Mutations in a nanobody against endoribonuclease YbeY

The target is endoribonuclease YbeY from Actinomycetota.

Target sequence: MTVQIIDEQGSPVDHGLLGRLAGGVLAGEGYGRNCLVDVTLVPEGQMAEMNFRHRGYRGPTDVLAFPLQVMEPGDGVAGGGESGPPLHLGDIVIAPDYVTRQAARVGTRLSEEMGLMVVHGVLHLLGYRHDSDSEAEVMEQRERRHLAREGLKRR

Starting nanobody, numbered sequentially along the chain: QVQLVESGGGLVQAGGSLRLSCAASGYTLDLFSMGWYRQAPGKERELVAGINLLLGRTYYADSVKGRFTISRDNAKNTVYLQMNSLKPEDTAVYYCAAVVNDPGARRYWGQGTQVTVSS

All structures and outcomes here are computed predictions, and none has been tested by experiment.

(1) A105F enlarges a CDR3 alanine that rests against target Pro67. The predicted interface is about as good as that of the parent sequence (the best design so far), which is retained. Phe105 meets the same proline, while binder Pro103 loses its backbone hydrogen bond to target Arg129. Any benefit from the larger side chain may be offset by that loss.

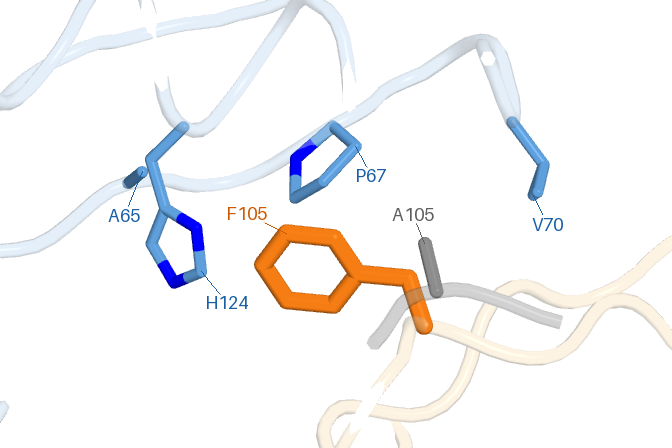
A105F beside target Ala65, Pro67, Val70 and His124, with the old side chain gray, the new one orange and target residues blue. Each close-up shows one of several predicted models, with close polar atoms joined by dashes; the text follows the consensus of the predictions, so the two can differ.

(2) T28N/G104Q changes Thr28 in CDR1, which has no stable target contact, and Gly104 in CDR3, which grazes target Arg129. In terms of predicted binding, this is a step backward from the parent sequence. Neither new side chain adds a firm contact. Binder Asn101 gains hydrogen bonds to target His54, but binder Ala105 leaves target Pro67, so CDR3 may have shifted unfavorably.

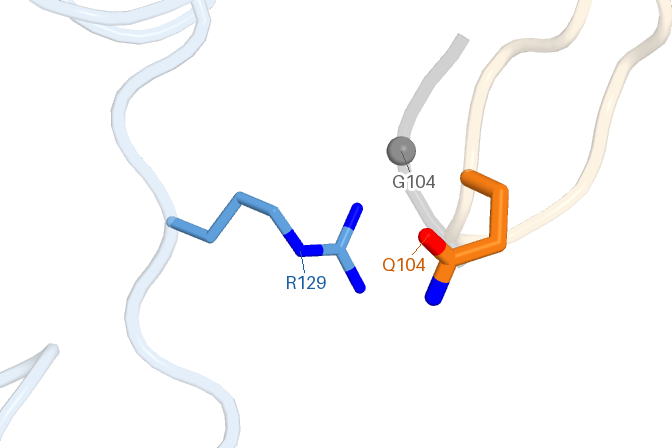
G104Q near target Arg129.

(3) L54I/R107Q alters Leu54 in CDR2, which lies against target Met50, His54 and Phe66, and Arg107 in CDR3, which hydrogen-bonds to target Gln69 and touches Val70. With both in place, the binder is predicted to outperform the parent sequence, and the pair is carried forward. Ile54 keeps target His54 and Phe66, and Gln107 keeps Val70. Contacts are lost rather than gained, including those of binder Pro103 and Ala105, so they do not explain the improvement.

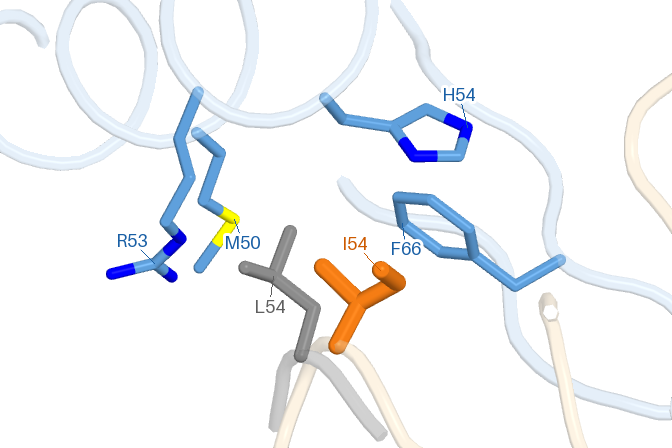
L54I among target Met50, Arg53, His54 and Phe66.

(4) R57E reverses the charge of a CDR2 arginine that forms salt bridges with target Glu8 and Asp91, hydrogen-bonds to Thr40 and touches Ile6. The mutation yields a much looser predicted binder and is discarded. Glu57 sits close to three target carboxylates, Glu8, Asp38 and Asp91. Attraction has probably become repulsion across this acidic patch.

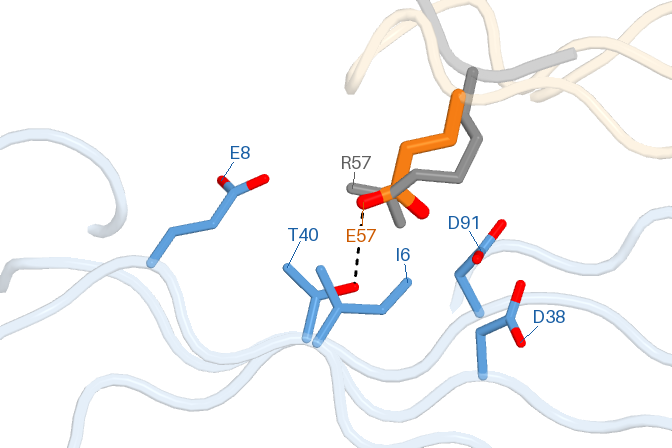
R57E with target Ile6, Glu8, Asp38, Thr40 and Asp91.

(5) L55N/G104Y replaces Leu55 in CDR2, nestled against target Met50, Asp91 and Val93, and Gly104, at the fringe of target Arg129. The pair appears to compromise predicted binding severely and is dropped. No reliable binding pose emerges. A polar amide may suit the methionine and valine poorly, or tyrosine may not fit where glycine was; this variant cannot separate the two.

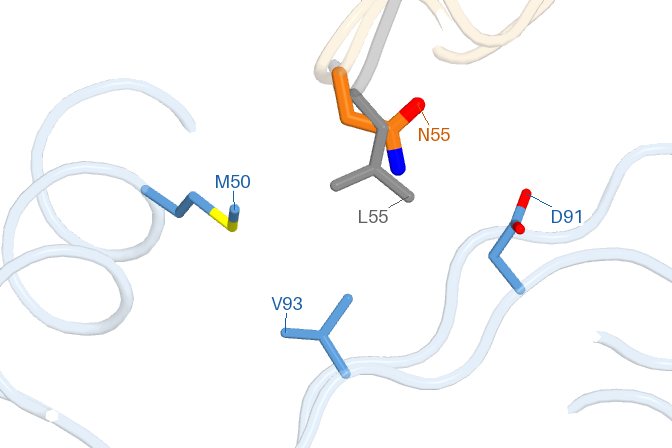
L55N, with the variant superimposed on the earlier design's pose, beside target Met50, Asp91 and Val93.

(6) I54W/R57H changes Ile54, which contacts target His54 and Phe66, and Arg57, the partner of target Glu8, Thr40 and Asp91. The modelled interface is about equal to that of the parent sequence, which stands. Trp54 additionally reaches target Met50 and Arg53. His57 lacks the salt bridges but touches target Ile6 and Thr40 and hydrogen-bonds to Asp91. Wider packing may compensate for weaker charge pairing, or both mutations may be nearly neutral.

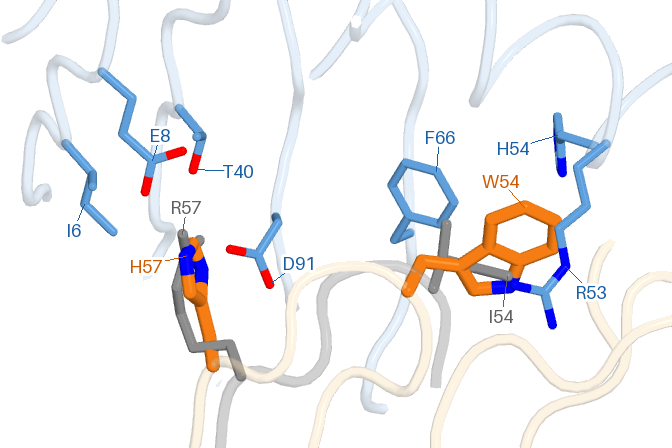
I54W/R57H with target Ile6, Glu8, Thr40, Arg53, His54, Phe66 and Asp91.

(7) G50N/R57F adds a side chain at Gly50 in CDR2, which only brushes target Leu68, and replaces Arg57 at the acidic patch. For predicted binding, this is a long step backward from the parent sequence, and no dependable pose is found. Phenylalanine, unlike arginine or histidine, cannot donate a side-chain hydrogen bond to target Asp91. Crowding by binder Asn50 could also be responsible.

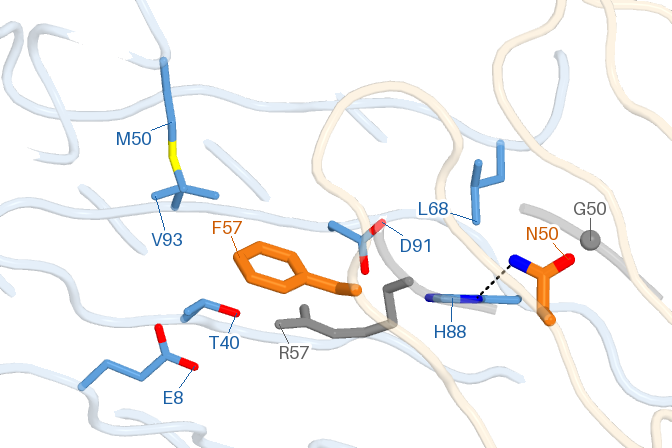
G50N/R57F with target Glu8, Thr40, Met50, Leu68, His88, Asp91 and Val93.

(8) G50I changes only the glycine next to target Leu68. With it in place, the binder is expected to underperform the parent sequence. Ile50 does pack against that leucine, as does binder Asn52. However, binder Leu47 loses it, Tyr37 loses target Gln69, and Ser33 loses its hydrogen bond to the backbone of target Pro67. The glycine probably leaves room that this target loop needs in order to settle.

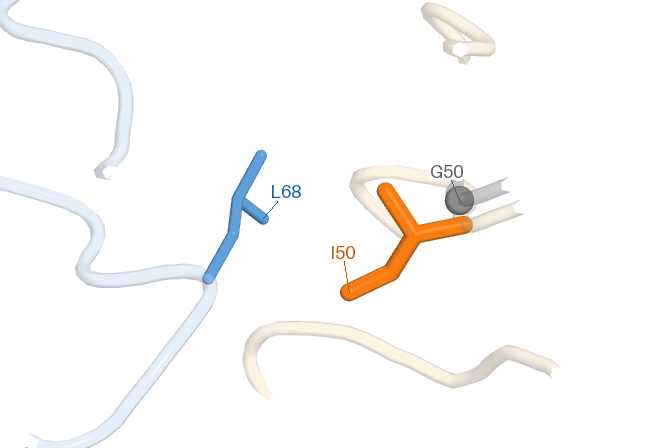
G50I beside target Leu68.

(9) G50S/Y59I pairs a smaller substitution at Gly50 with replacement of Tyr59 in CDR2, which hydrogen-bonds to target Asp38 and Asp91 and touches Leu68 and His88. The result is a far looser predicted binder, and it is set aside. Ser50 contacts target Leu68, Ile59 retains only His88, and binder Ser33 and Tyr37 again lose contacts. Removing the tyrosine hydroxyl from the aspartates plausibly adds to the cost of filling position 50.

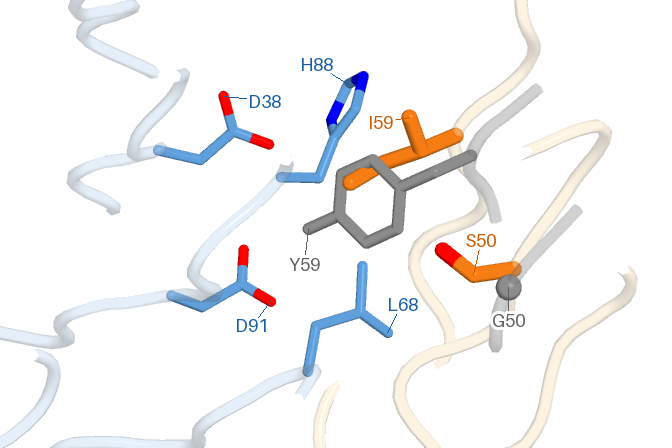
G50S/Y59I with target Asp38, Leu68, His88 and Asp91.

(10) S33L/A105F changes Ser33 in CDR1, which hydrogen-bonds to the backbone of target Pro67 and touches Leu68, and Ala105, now only skimming target Val70. The pair appears to boost predicted binding and becomes the parent sequence. Leu33 gives up the hydrogen bond but keeps target Leu68, and Phe105 packs against Pro67. CDR2 gains contacts with target Arg53 and Phe66, although binder Asn52 loses its bond to Asp91. Better nonpolar coverage of the loop is a likely reason. A105F alone was neutral, but in a different background, so the credit remains shared.

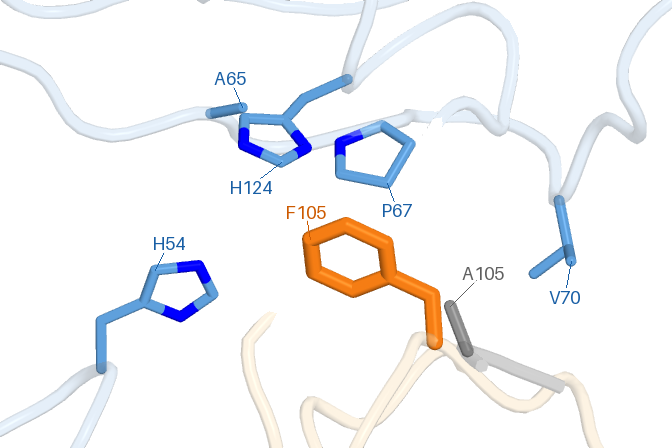
A105F with target His54, Ala65, Pro67, Val70 and His124.

(11) F32Y/L53R alters Phe32 in CDR1, set against target His54, Phe66 and Pro67, and Leu53 in CDR2, whose backbone hydrogen-bonds to target Arg53. The computed interface is much poorer than that of the parent sequence, so neither mutation is kept. Tyr32 trades packing on target Pro67 for a hydrogen bond to its backbone. The binder's new Arg53 keeps its backbone bond but brings a positive charge close to the target's Arg53. Repulsion is plausible, though the tyrosine may contribute.

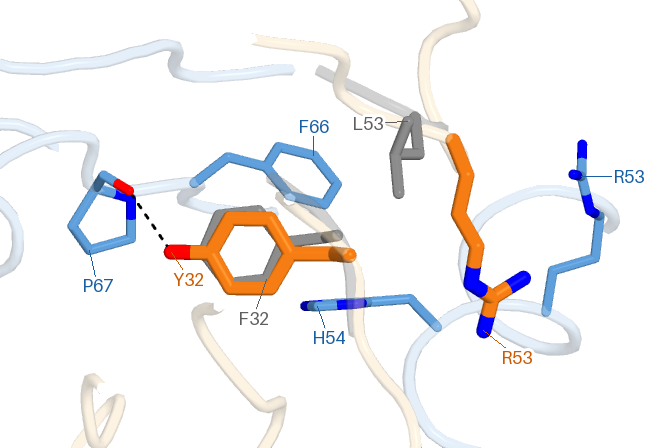
F32Y/L53R with target Arg53, His54, Phe66 and Pro67.

(12) L33I swaps the leucine lying against target Leu68 for its isomer. In predicted binding, this is an improvement over the parent sequence, and it is adopted. Ile33 touches the same residue, and no other contact changes. Branching nearer the backbone may give a better fit, but the contacts alone do not show why.

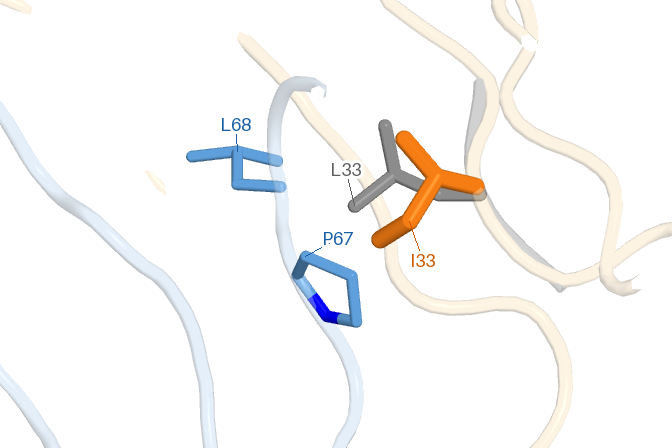
L33I beside target Pro67 and Leu68.

(13) I33F/V99I enlarges Ile33, on target Leu68, and Val99 in CDR3, which lightly skirts target Pro67 through Val70. So modified, the binder is predicted to fall short of the parent sequence. Both new side chains press on target Leu68, and binder Tyr37 gains a hydrogen bond to its backbone, while binder Gln107 loses target Gln69. The combined bulk may displace the loop.

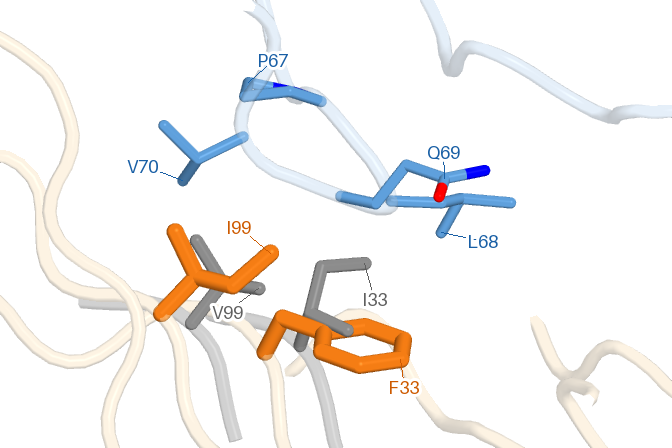
I33F/V99I with target Pro67, Leu68, Gln69 and Val70.

(14) D30F replaces a CDR1 aspartate that makes only glancing contact with target Arg53. It yields a tighter predicted binder and is carried forward. Phe30 spreads across target Arg53, His54, Arg55 and Gly56, while binder Tyr59 loses some packing on Asp91. The ring probably helps by covering the end of a helix that the short aspartate hardly reached, even though an acid might seem the natural partner for arginines.

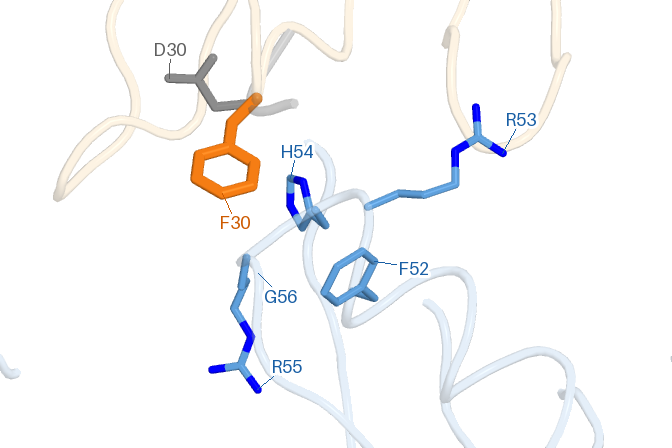
D30F with target Phe52, Arg53, His54, Arg55 and Gly56.

(15) F30V/L53S shrinks Phe30, on that helix end, and Leu53, whose backbone bonds to target Arg53. The pair appears to weaken predicted binding and is not retained. Val30 has no lasting target contact, and Ser53 loses the hydrogen bond. Binder Phe32 also trades target His54, Phe66 and Pro67 for Arg53, suggesting that the smaller side chains let the binder slip.

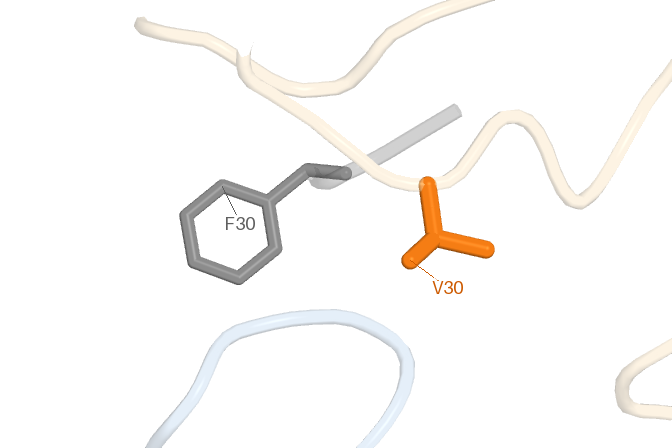
F30V, with the old binder superimposed on the new pose and no target residue near enough to draw.

(16) V99F enlarges only the valine bordering target Pro67 through Val70. The predicted interface is worse than that of the parent sequence, which stays. Phe99 packs against target Leu68 and Gln69, but binder Gln107 loses Gln69 and its hydrogen bond to the backbone of Val70, and binder Leu47 leaves target His88. As in variant 13, added bulk seems to gain local contact at its neighbors' expense.

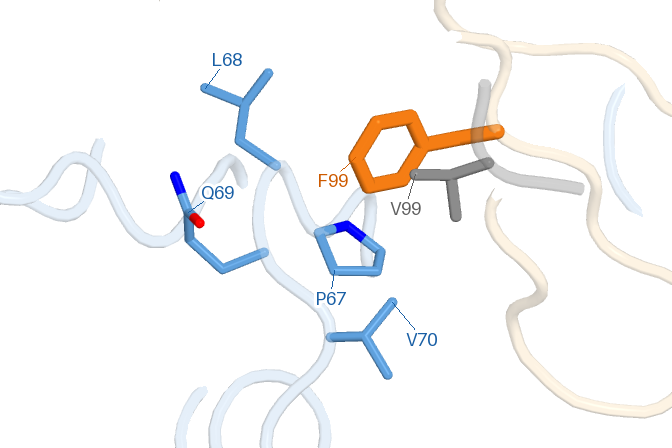
V99F with target Pro67, Leu68, Gln69 and Val70.

(17) I33V trims one methyl group from the isoleucine against target Leu68. For predicted binding, it is neither a gain nor a loss, and the parent sequence keeps Ile33. Val33 still contacts target Leu68, now joined by binder Leu47. Valine branches as isoleucine does, which suggests that shape matters more here than the extra carbon.

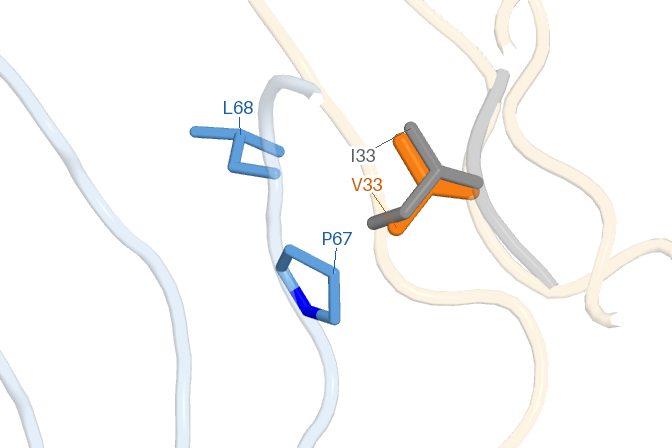
I33V beside target Pro67 and Leu68.

The best design is variant 14, which carries D30F/S33I/L54I/A105F/R107Q. It is predicted to bind far better than the starting nanobody, with a confidently modelled interface.

Final sequence: QVQLVESGGGLVQAGGSLRLSCAASGYTLFLFIMGWYRQAPGKERELVAGINLILGRTYYADSVKGRFTISRDNAKNTVYLQMNSLKPEDTAVYYCAAVVNDPGFRQYWGQGTQVTVSS

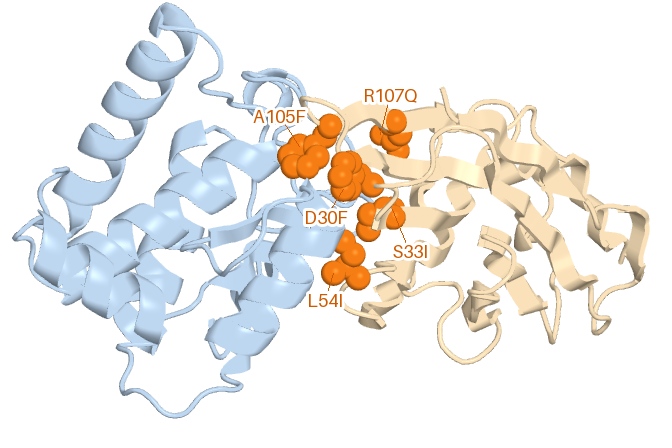
The final complex, with the target pale blue, the binder pale orange and side chains that differ from the start shown as orange spheres.

The predictions favor a binder that covers three parts of YbeY. At the helix around target Arg53 and His54, they favor an aromatic ring at binder position 30, with Phe32, Ile54 and Leu55 extending nonpolar contact to target Met50, Phe66 and Val93. At the acidic patch around target Asp91, they favor hydrogen-bond donors, namely binder Arg57 and Tyr59; histidine at 57 is tolerated alongside Trp54. Along the loop from target Pro67 to Val70, they favor isoleucine or valine at binder position 33, accompanied by Phe105 and Gln107, with Gly50 and Val99 leaving room.

The clearest things to avoid are a negative charge at binder position 57 and added bulk at 50 or 99. A positive charge at 53, a polar residue at 55, loss of Tyr59 and replacement of Gly104 are also disfavored, though each is seen only alongside another mutation.